Side-chain preferences of a minibinder against Na+/H+ antiporter subunit E

The starting design is a 94-residue minibinder that lays four strands and their neighbouring loops against Na+/H+ antiporter subunit E from Verrucomicrobiae. Every structure and binding effect described here is computed, not measured.

Target sequence: MKTRLSPTQKMIGWVRFAGFYLTEIFKSNLSIAWDVLTPEDKSSPGIIALDLPDGLSDAQILLISNLITMTPGSLSLDLCADRRTLLLHILYLDDVEKTRQHFLENYVHRVLHLS

Starting design: SPPRPRALPMFVETDDGPVYANAALIEYPDVSLLTVMYRAPDGRLVVARVLLDRDGRVDPDTVTVVDDDVSLDDAERLAERVAALAPFMQPHPV

Folding the sequences together gives this model.
């Protein structure tokens, strides 16, 4: 079940998330810039399934989907009929489980607890 | 090689005002698959899927809404407005 935070704690959490998100966008753009400057395509595209935790509202699922899509190199493709499985396209997929945990911990769980 | 999807979050104007959506487009040589996730006015998450022809036009017979009571006509209209934005959708960087 999600933990109830005070309004001040939520504000601090959203500021910290904004910092994380801007850092991710910056790092992603640097990685893309390096790939443009190298002679060979280094992409390793793949699709992963992200198992969403219980307790997410429909608004939270849409927000998570858009935050992931707005991050360069990742994209929310579809939500399965069970409404618990979000399909992602990842441009630089090297380790499926590590990538899945990255999105669960840094996007999904933060949105769940802060909103 | 496998097709690369295109997407962007967007505001789409509807009869009830702008709607924030997540749209993903997967392009094949003769058809494209467009998936749009958005919230209906009552707040429920809607997932609409449709095929586009080679000219980017929605095939209305292919419009589906998964596990929702939302009107197919409403989903089709939103899909048509999103499909008109397809030239502006960004692929993943190479």
């Amino acid at each position: 079940m999600k933990t109830r935070l005070s309004p001040t704690q939520k504000m601090i959490g959203w500021v910290r998330f904004a910092g994380f998100y801007l850092t991710e966008i910056f790092k992603s753009n640097l990685s893309i810039a390096w790939d443009v400057l190298t002679p060979e395509d280094k992409s390793s595209p793949g699709i992963i399934a992200l198992d969403l935790p219980d307790g997410l509202s429909d608004a939270q699922i849409l927000l998570i989907s858009n935050l992931i899509t707005m991050t360069p190199g990742s994209l929310s493709l579809d939500l399965c009929a069970d409404r618990r499985t979000l399909l992602l396209h990842i441009l630089y997929l090297d380790d499926v489980e590590k990538t899945r945990q990255h999105f669960l911990e840094n996007y999904v769980h933060r949105v769940l607890h802060l909103s | 090689s496998p097709p690369r999807p295109r997407a962007l979050p967007m505001f789409v104007e509807t009869d009830d005002g702008p709607v924030y959506a997540n749209a993903a487009l997967i392009e094949y040589p003769d058809v494209s698959l467009l998936t749009v996730m958005y919230r209906a006015p009552d707040g429920r998450l809607v997932v609409a899927r449709v095929l586009l022809d080679r000219d980017g036009r929605v095939d209305p017979d292919t419009v589906t809404v998964v596990d929702d009571d939302v009107s197919l006509d409403d989903a089709e209209r939103l899909a048509e407005r999103v499909a008109a934005l397809a030239p502006f959708m960004q692929p993943h960087p190479v």

Binder residues P9, Y20, N22, R39 and L45 line a target helix that includes D58 through M70. Binder P5, A7, A24 and V47 rest on the target's strand leucines L75, L77 and L79, while binder R49 forms a salt bridge with target D78. Near the binder's end, H92 and P93 reach target H89 and I32, respectively. Each variant is compared with the reference, the best design so far.

1. The first substitution is R to L at position 39, in the binder's third strand, where arginine lies against target A59 and L62. Predicted binding is stronger, and this variant becomes the reference. Leucine keeps those contacts and adds target D58. A compact hydrocarbon side chain probably suits the nonpolar alanine and leucine better than a long, charged one.

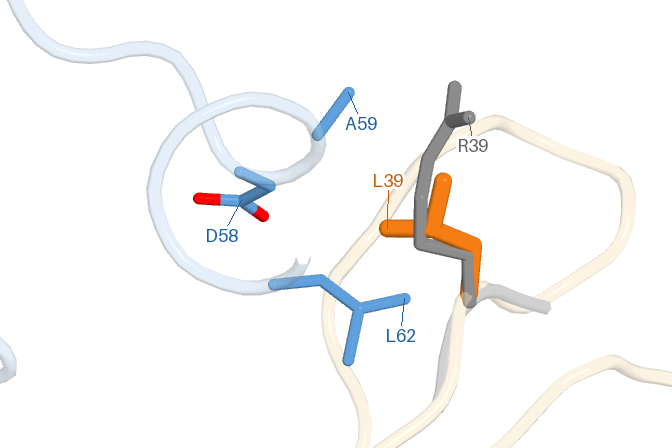
R to L at position 39, with the old side chain in gray, the new one in orange and target D58, A59 and L62 in blue. Throughout, dashed lines are the polar contacts of just the one model drawn; the text follows the consensus of the predictions, so the two can differ.

2. In the first strand, A to L at position 7 enlarges a residue that touches target L75. This variant is predicted to bind far more weakly, so alanine stays. Leucine reaches target T69 as well, but binder N22 loses its hydrogen bond to the backbone of target S65. The extra bulk may push a close-fitting strand out of place.

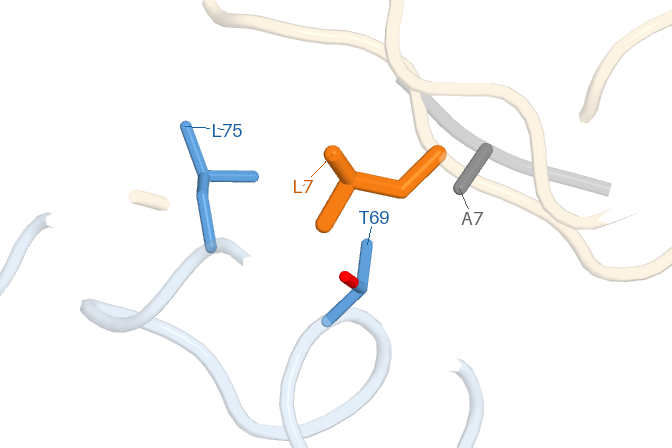
A to L at position 7 beside target T69 and L75, with the old binder overlaid on the new pose.

3. Next comes Y to W at position 20, in the second strand, where tyrosine only grazes target L62 and N66. Predicted binding is stronger, and W20 joins L39 in the reference. Tryptophan touches the same residues just as lightly, so its own contacts do not explain the gain. A small shift may contribute, since binder N22 trades hydrogen bonds with target S65 and N66 for one to the backbone of target S76.

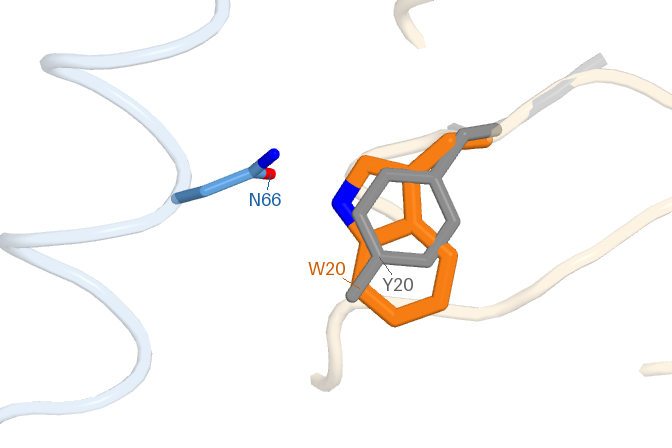
Y to W at position 20, next to target N66.

4. On the same strand, N to H at position 22 replaces an asparagine that touches target S65 and hydrogen bonds to target T69 and the S76 backbone. Predicted binding is about the same, and N22 is kept. Histidine preserves the bond to target T69 and sits against S65, N66 and S76. Its ring can donate and accept hydrogen bonds, which probably lets it stand in for the amide.

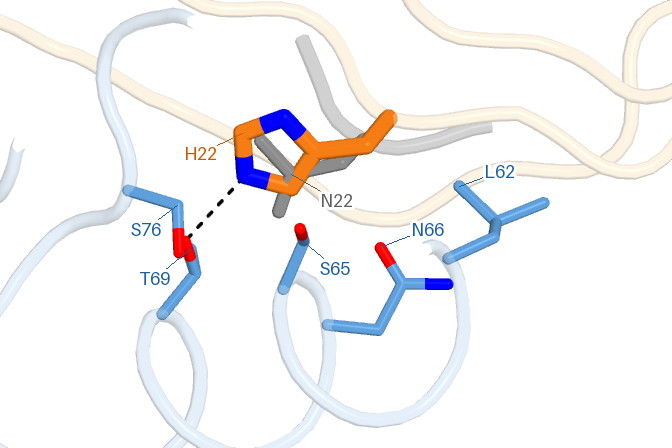
N to H at position 22, among target S65, N66, T69 and S76.

5. The substitution N to D at position 22 puts a negative charge where asparagine meets target S65, T69 and S76. Predicted binding is much weaker, and the variant is set aside. Aspartate hydrogen bonds to target S65 and T69 but loses the S76 backbone. Since its shape is nearly that of asparagine, the likely costs are a partly buried charge and a missing hydrogen-bond donor.

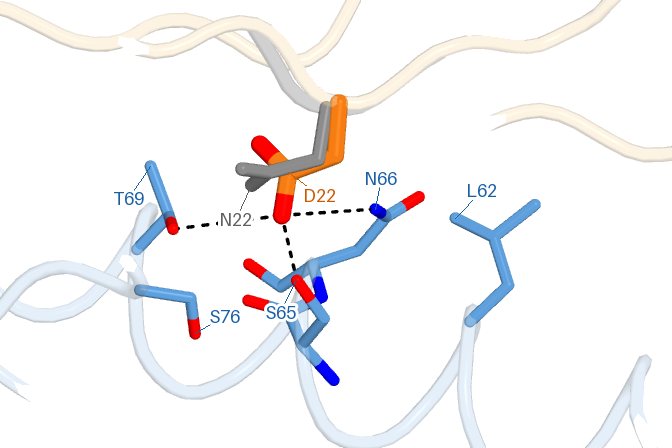
N to D at position 22, with target S65, N66, T69 and S76.

6. With N to R at position 22, a long, positive side chain replaces the amide beside target S65, T69 and S76. The variant is predicted to bind far more weakly, so asparagine remains. Arginine bonds to target S65 and the S76 backbone but not T69, and binder P9 loses contact with target N66 and T69. This site seems to prefer a modestly sized polar group that can stay neutral.

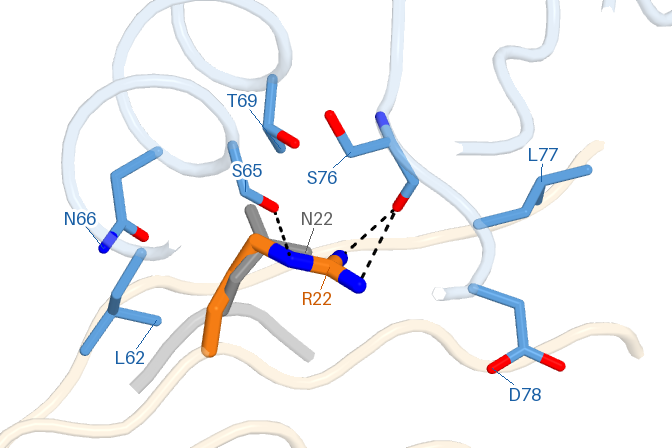
N to R at position 22, near target S65, N66, T69, S76 and D78.

7. In the fourth strand, L to I at position 45 alters a residue that rests on target D58, I61 and L62, with its backbone hydrogen bonded to target D58 and R83. Predicted binding is essentially unchanged, and leucine stays. Isoleucine keeps the backbone bonds and exchanges target I61 for L79, suggesting that either branching pattern fits at this size.

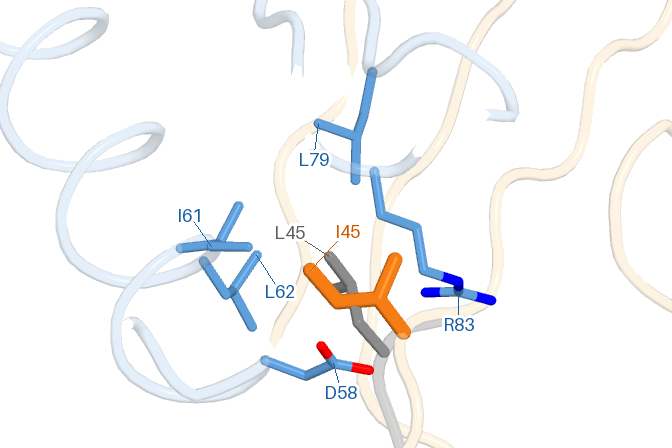
L to I at position 45, surrounded by target D58, I61, L62, L79 and R83.

8. In the binder's tail, P to N at position 93 removes a proline that leans on target I32. Predicted binding holds about level, and the reference stands. Asparagine finds no lasting partner on the target, which suggests that the proline's contact contributes little.

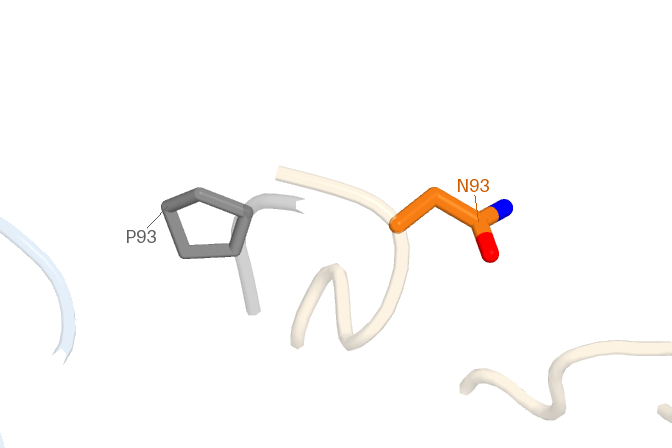
P to N at position 93, with the old binder overlaid on the new pose.

9. The substitution P to M at position 93 places a flexible, nonpolar side chain where proline meets target I32. The variant is predicted to bind about as tightly and is not carried forward. Methionine also makes no stable contact, so hydrophobicity alone seems insufficient to anchor the tail.

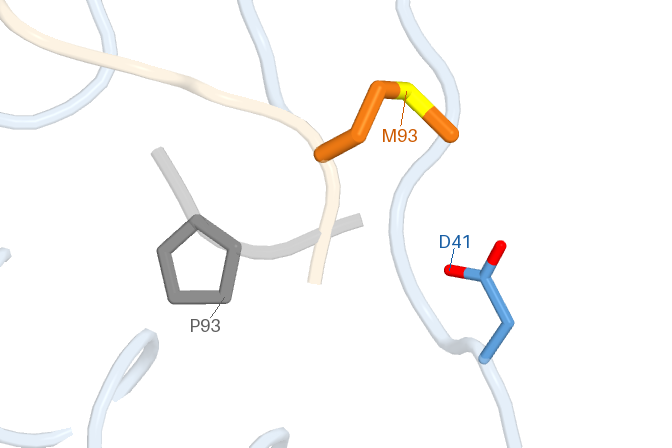
P to M at position 93 near target D41, with the old binder overlaid on the new pose.

10. One residue earlier, H to D at position 92 replaces a histidine lying against target loop residues G73 and L91. There is little change in predicted binding, and H92 is retained. Aspartate merely brushes target H89 and L91, another sign that the tail probably supplies little of the interaction.

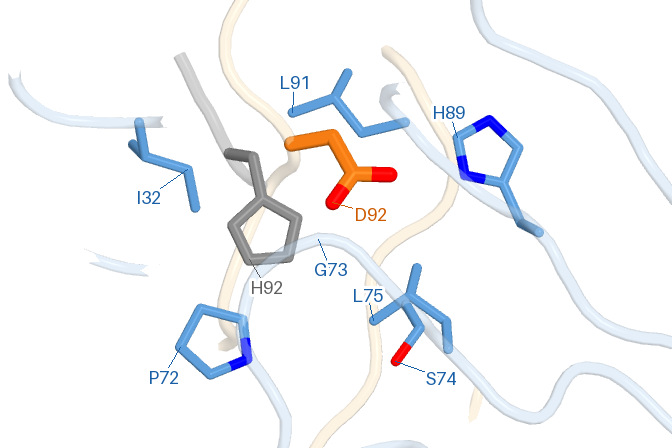
H to D at position 92, with target G73, S74, L75, H89 and L91.

11. Back in the fourth strand, L to F at position 45 puts a ring where leucine contacts target D58, I61 and L62 and bonds through its backbone to D58 and R83. Predicted binding is weaker, so leucine remains. Phenylalanine touches target D58, L79 and R83, but the backbone bonds disappear. The ring probably displaces the strand, a cost that new contacts between binder W20 and the target helix do not appear to repay.

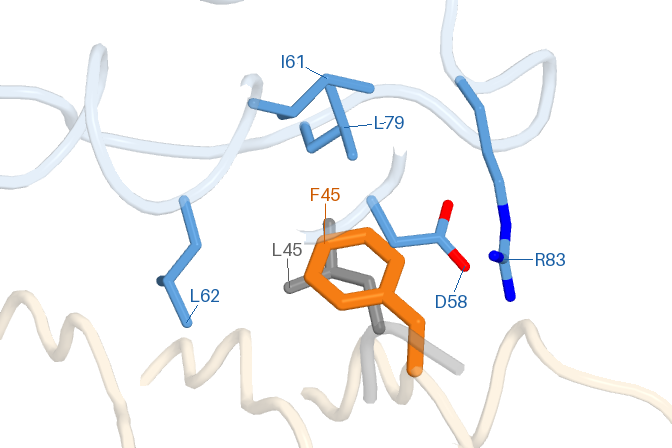
L to F at position 45, among target D58, I61, L62, L79 and R83.

12. With P to D at position 93, an acidic residue replaces the proline beside target I32. Predicted binding is comparable, and proline is kept. Aspartate forms no persistent contact. Polar, nonpolar and charged replacements all fare alike here, as expected of a position largely exposed to solvent.

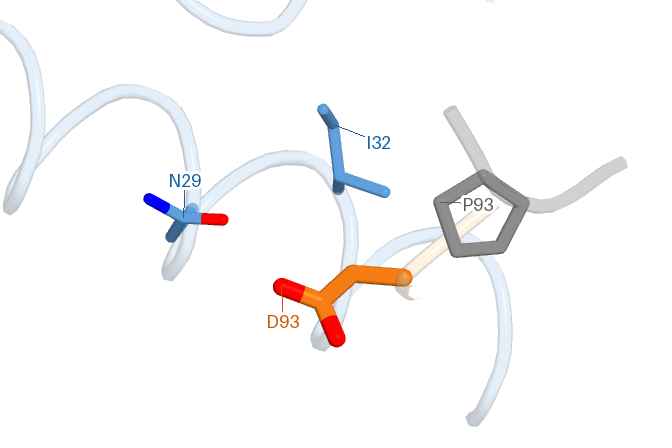
P to D at position 93 near target N29 and I32, with the old binder overlaid on the new pose.

13. The substitution R to K at position 44 changes a fourth-strand residue that only skims target D58. Predicted binding scarcely moves, and R44 stays. Lysine keeps both the positive charge and the glancing contact, which likely makes the two interchangeable.

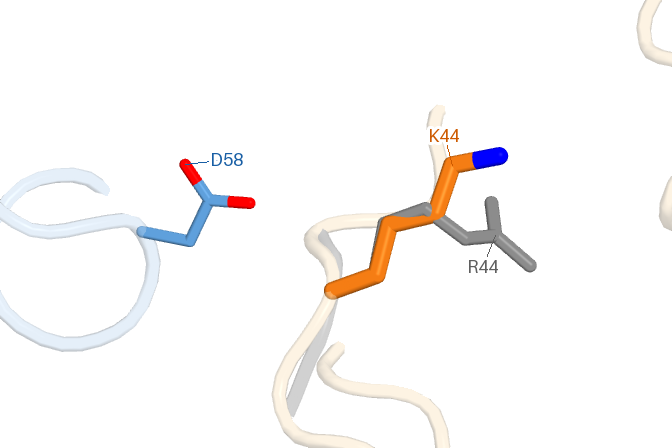
R to K at position 44, beside target D58.

14. In the first strand, L to M at position 8 replaces a leucine in marginal contact with target T69. This variant is predicted to bind much like the reference, which is retained. Methionine touches that threonine just as faintly, so the choice between these similarly sized nonpolar residues probably matters little.

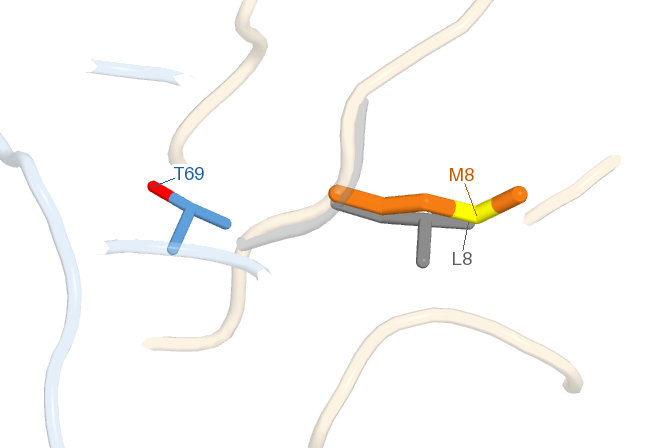
L to M at position 8, next to target T69.

15. The substitution L to F at position 39 enlarges the leucine seated on target D58, A59 and L62. Predicted binding is far weaker, and L39 stays. Phenylalanine still meets target D58 and A59 but loses L62, which both arginine and leucine reach. A rigid, flat ring apparently cannot follow this part of the helix, even though it is nonpolar.

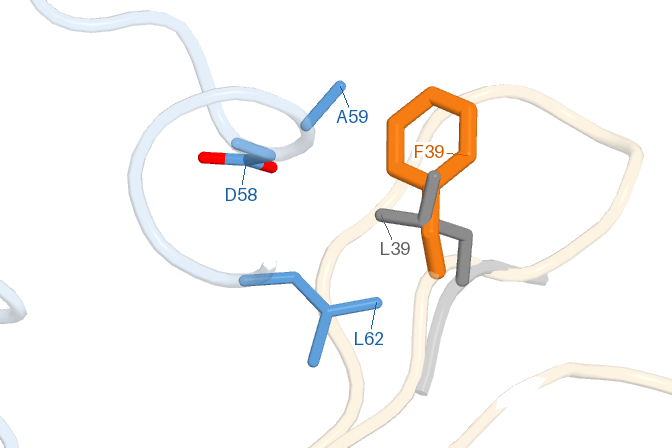
L to F at position 39, with target D58, A59 and L62.

16. In a binder loop, V to D at position 66 changes a valine that has no consistent target contact in the reference. The variant is predicted to bind more tightly and becomes the reference. The backbone of binder D66 hydrogen bonds to target R83, and its negative side chain may complement that arginine's charge. Binder W20 also settles against target L62 and L63 and bonds to N66. It does the same in variant 11, however, so those contacts alone do not ensure a gain.

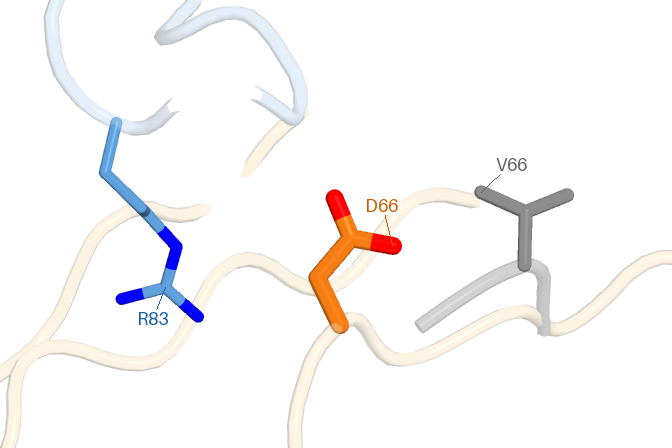
V to D at position 66 beside target R83, with the old binder overlaid on the new pose.

The best design of the series combines R to L at position 39, Y to W at position 20 and V to D at position 66. It is predicted to bind far more tightly than the starting design, and its interface is modelled with confidence.

Final design: SPPRPRALPMFVETDDGPVWANAALIEYPDVSLLTVMYLAPDGRLVVARVLLDRDGRVDPDTVTVDDDDVSLDDAERLAERVAALAPFMQPHPV

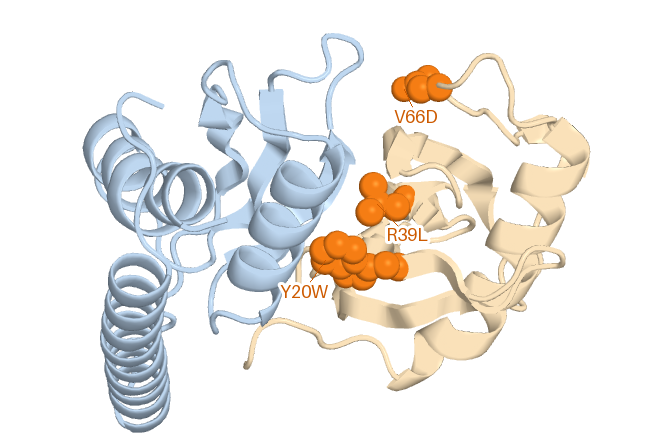
The whole final complex, with the target in pale blue, the binder in pale orange and the side chains that differ from the start as orange spheres.

Against this target, the predictions favor close-fitting side chains along the helix from D58 to M70. On the binder, that means leucine at position 39, tryptophan at 20, and leucine or isoleucine at 45, with its backbone free to bond to target D58 and R83. Binder position 22 does best with asparagine or histidine, and position 66 with aspartate near target R83. Over the target's strands, alanine is favored at binder position 7. The nonpolar contacts of binder P5, A24 and V47 and the salt bridge from binder R49 appear in both the starting and final designs, though no variant tests them.

The predictions argue against aspartate or arginine at binder position 22, phenylalanine at 39 or 45, and leucine's bulk at 7. Positions 8, 44, 92 and 93 tolerate the substitutions tried but show no clear gain from them.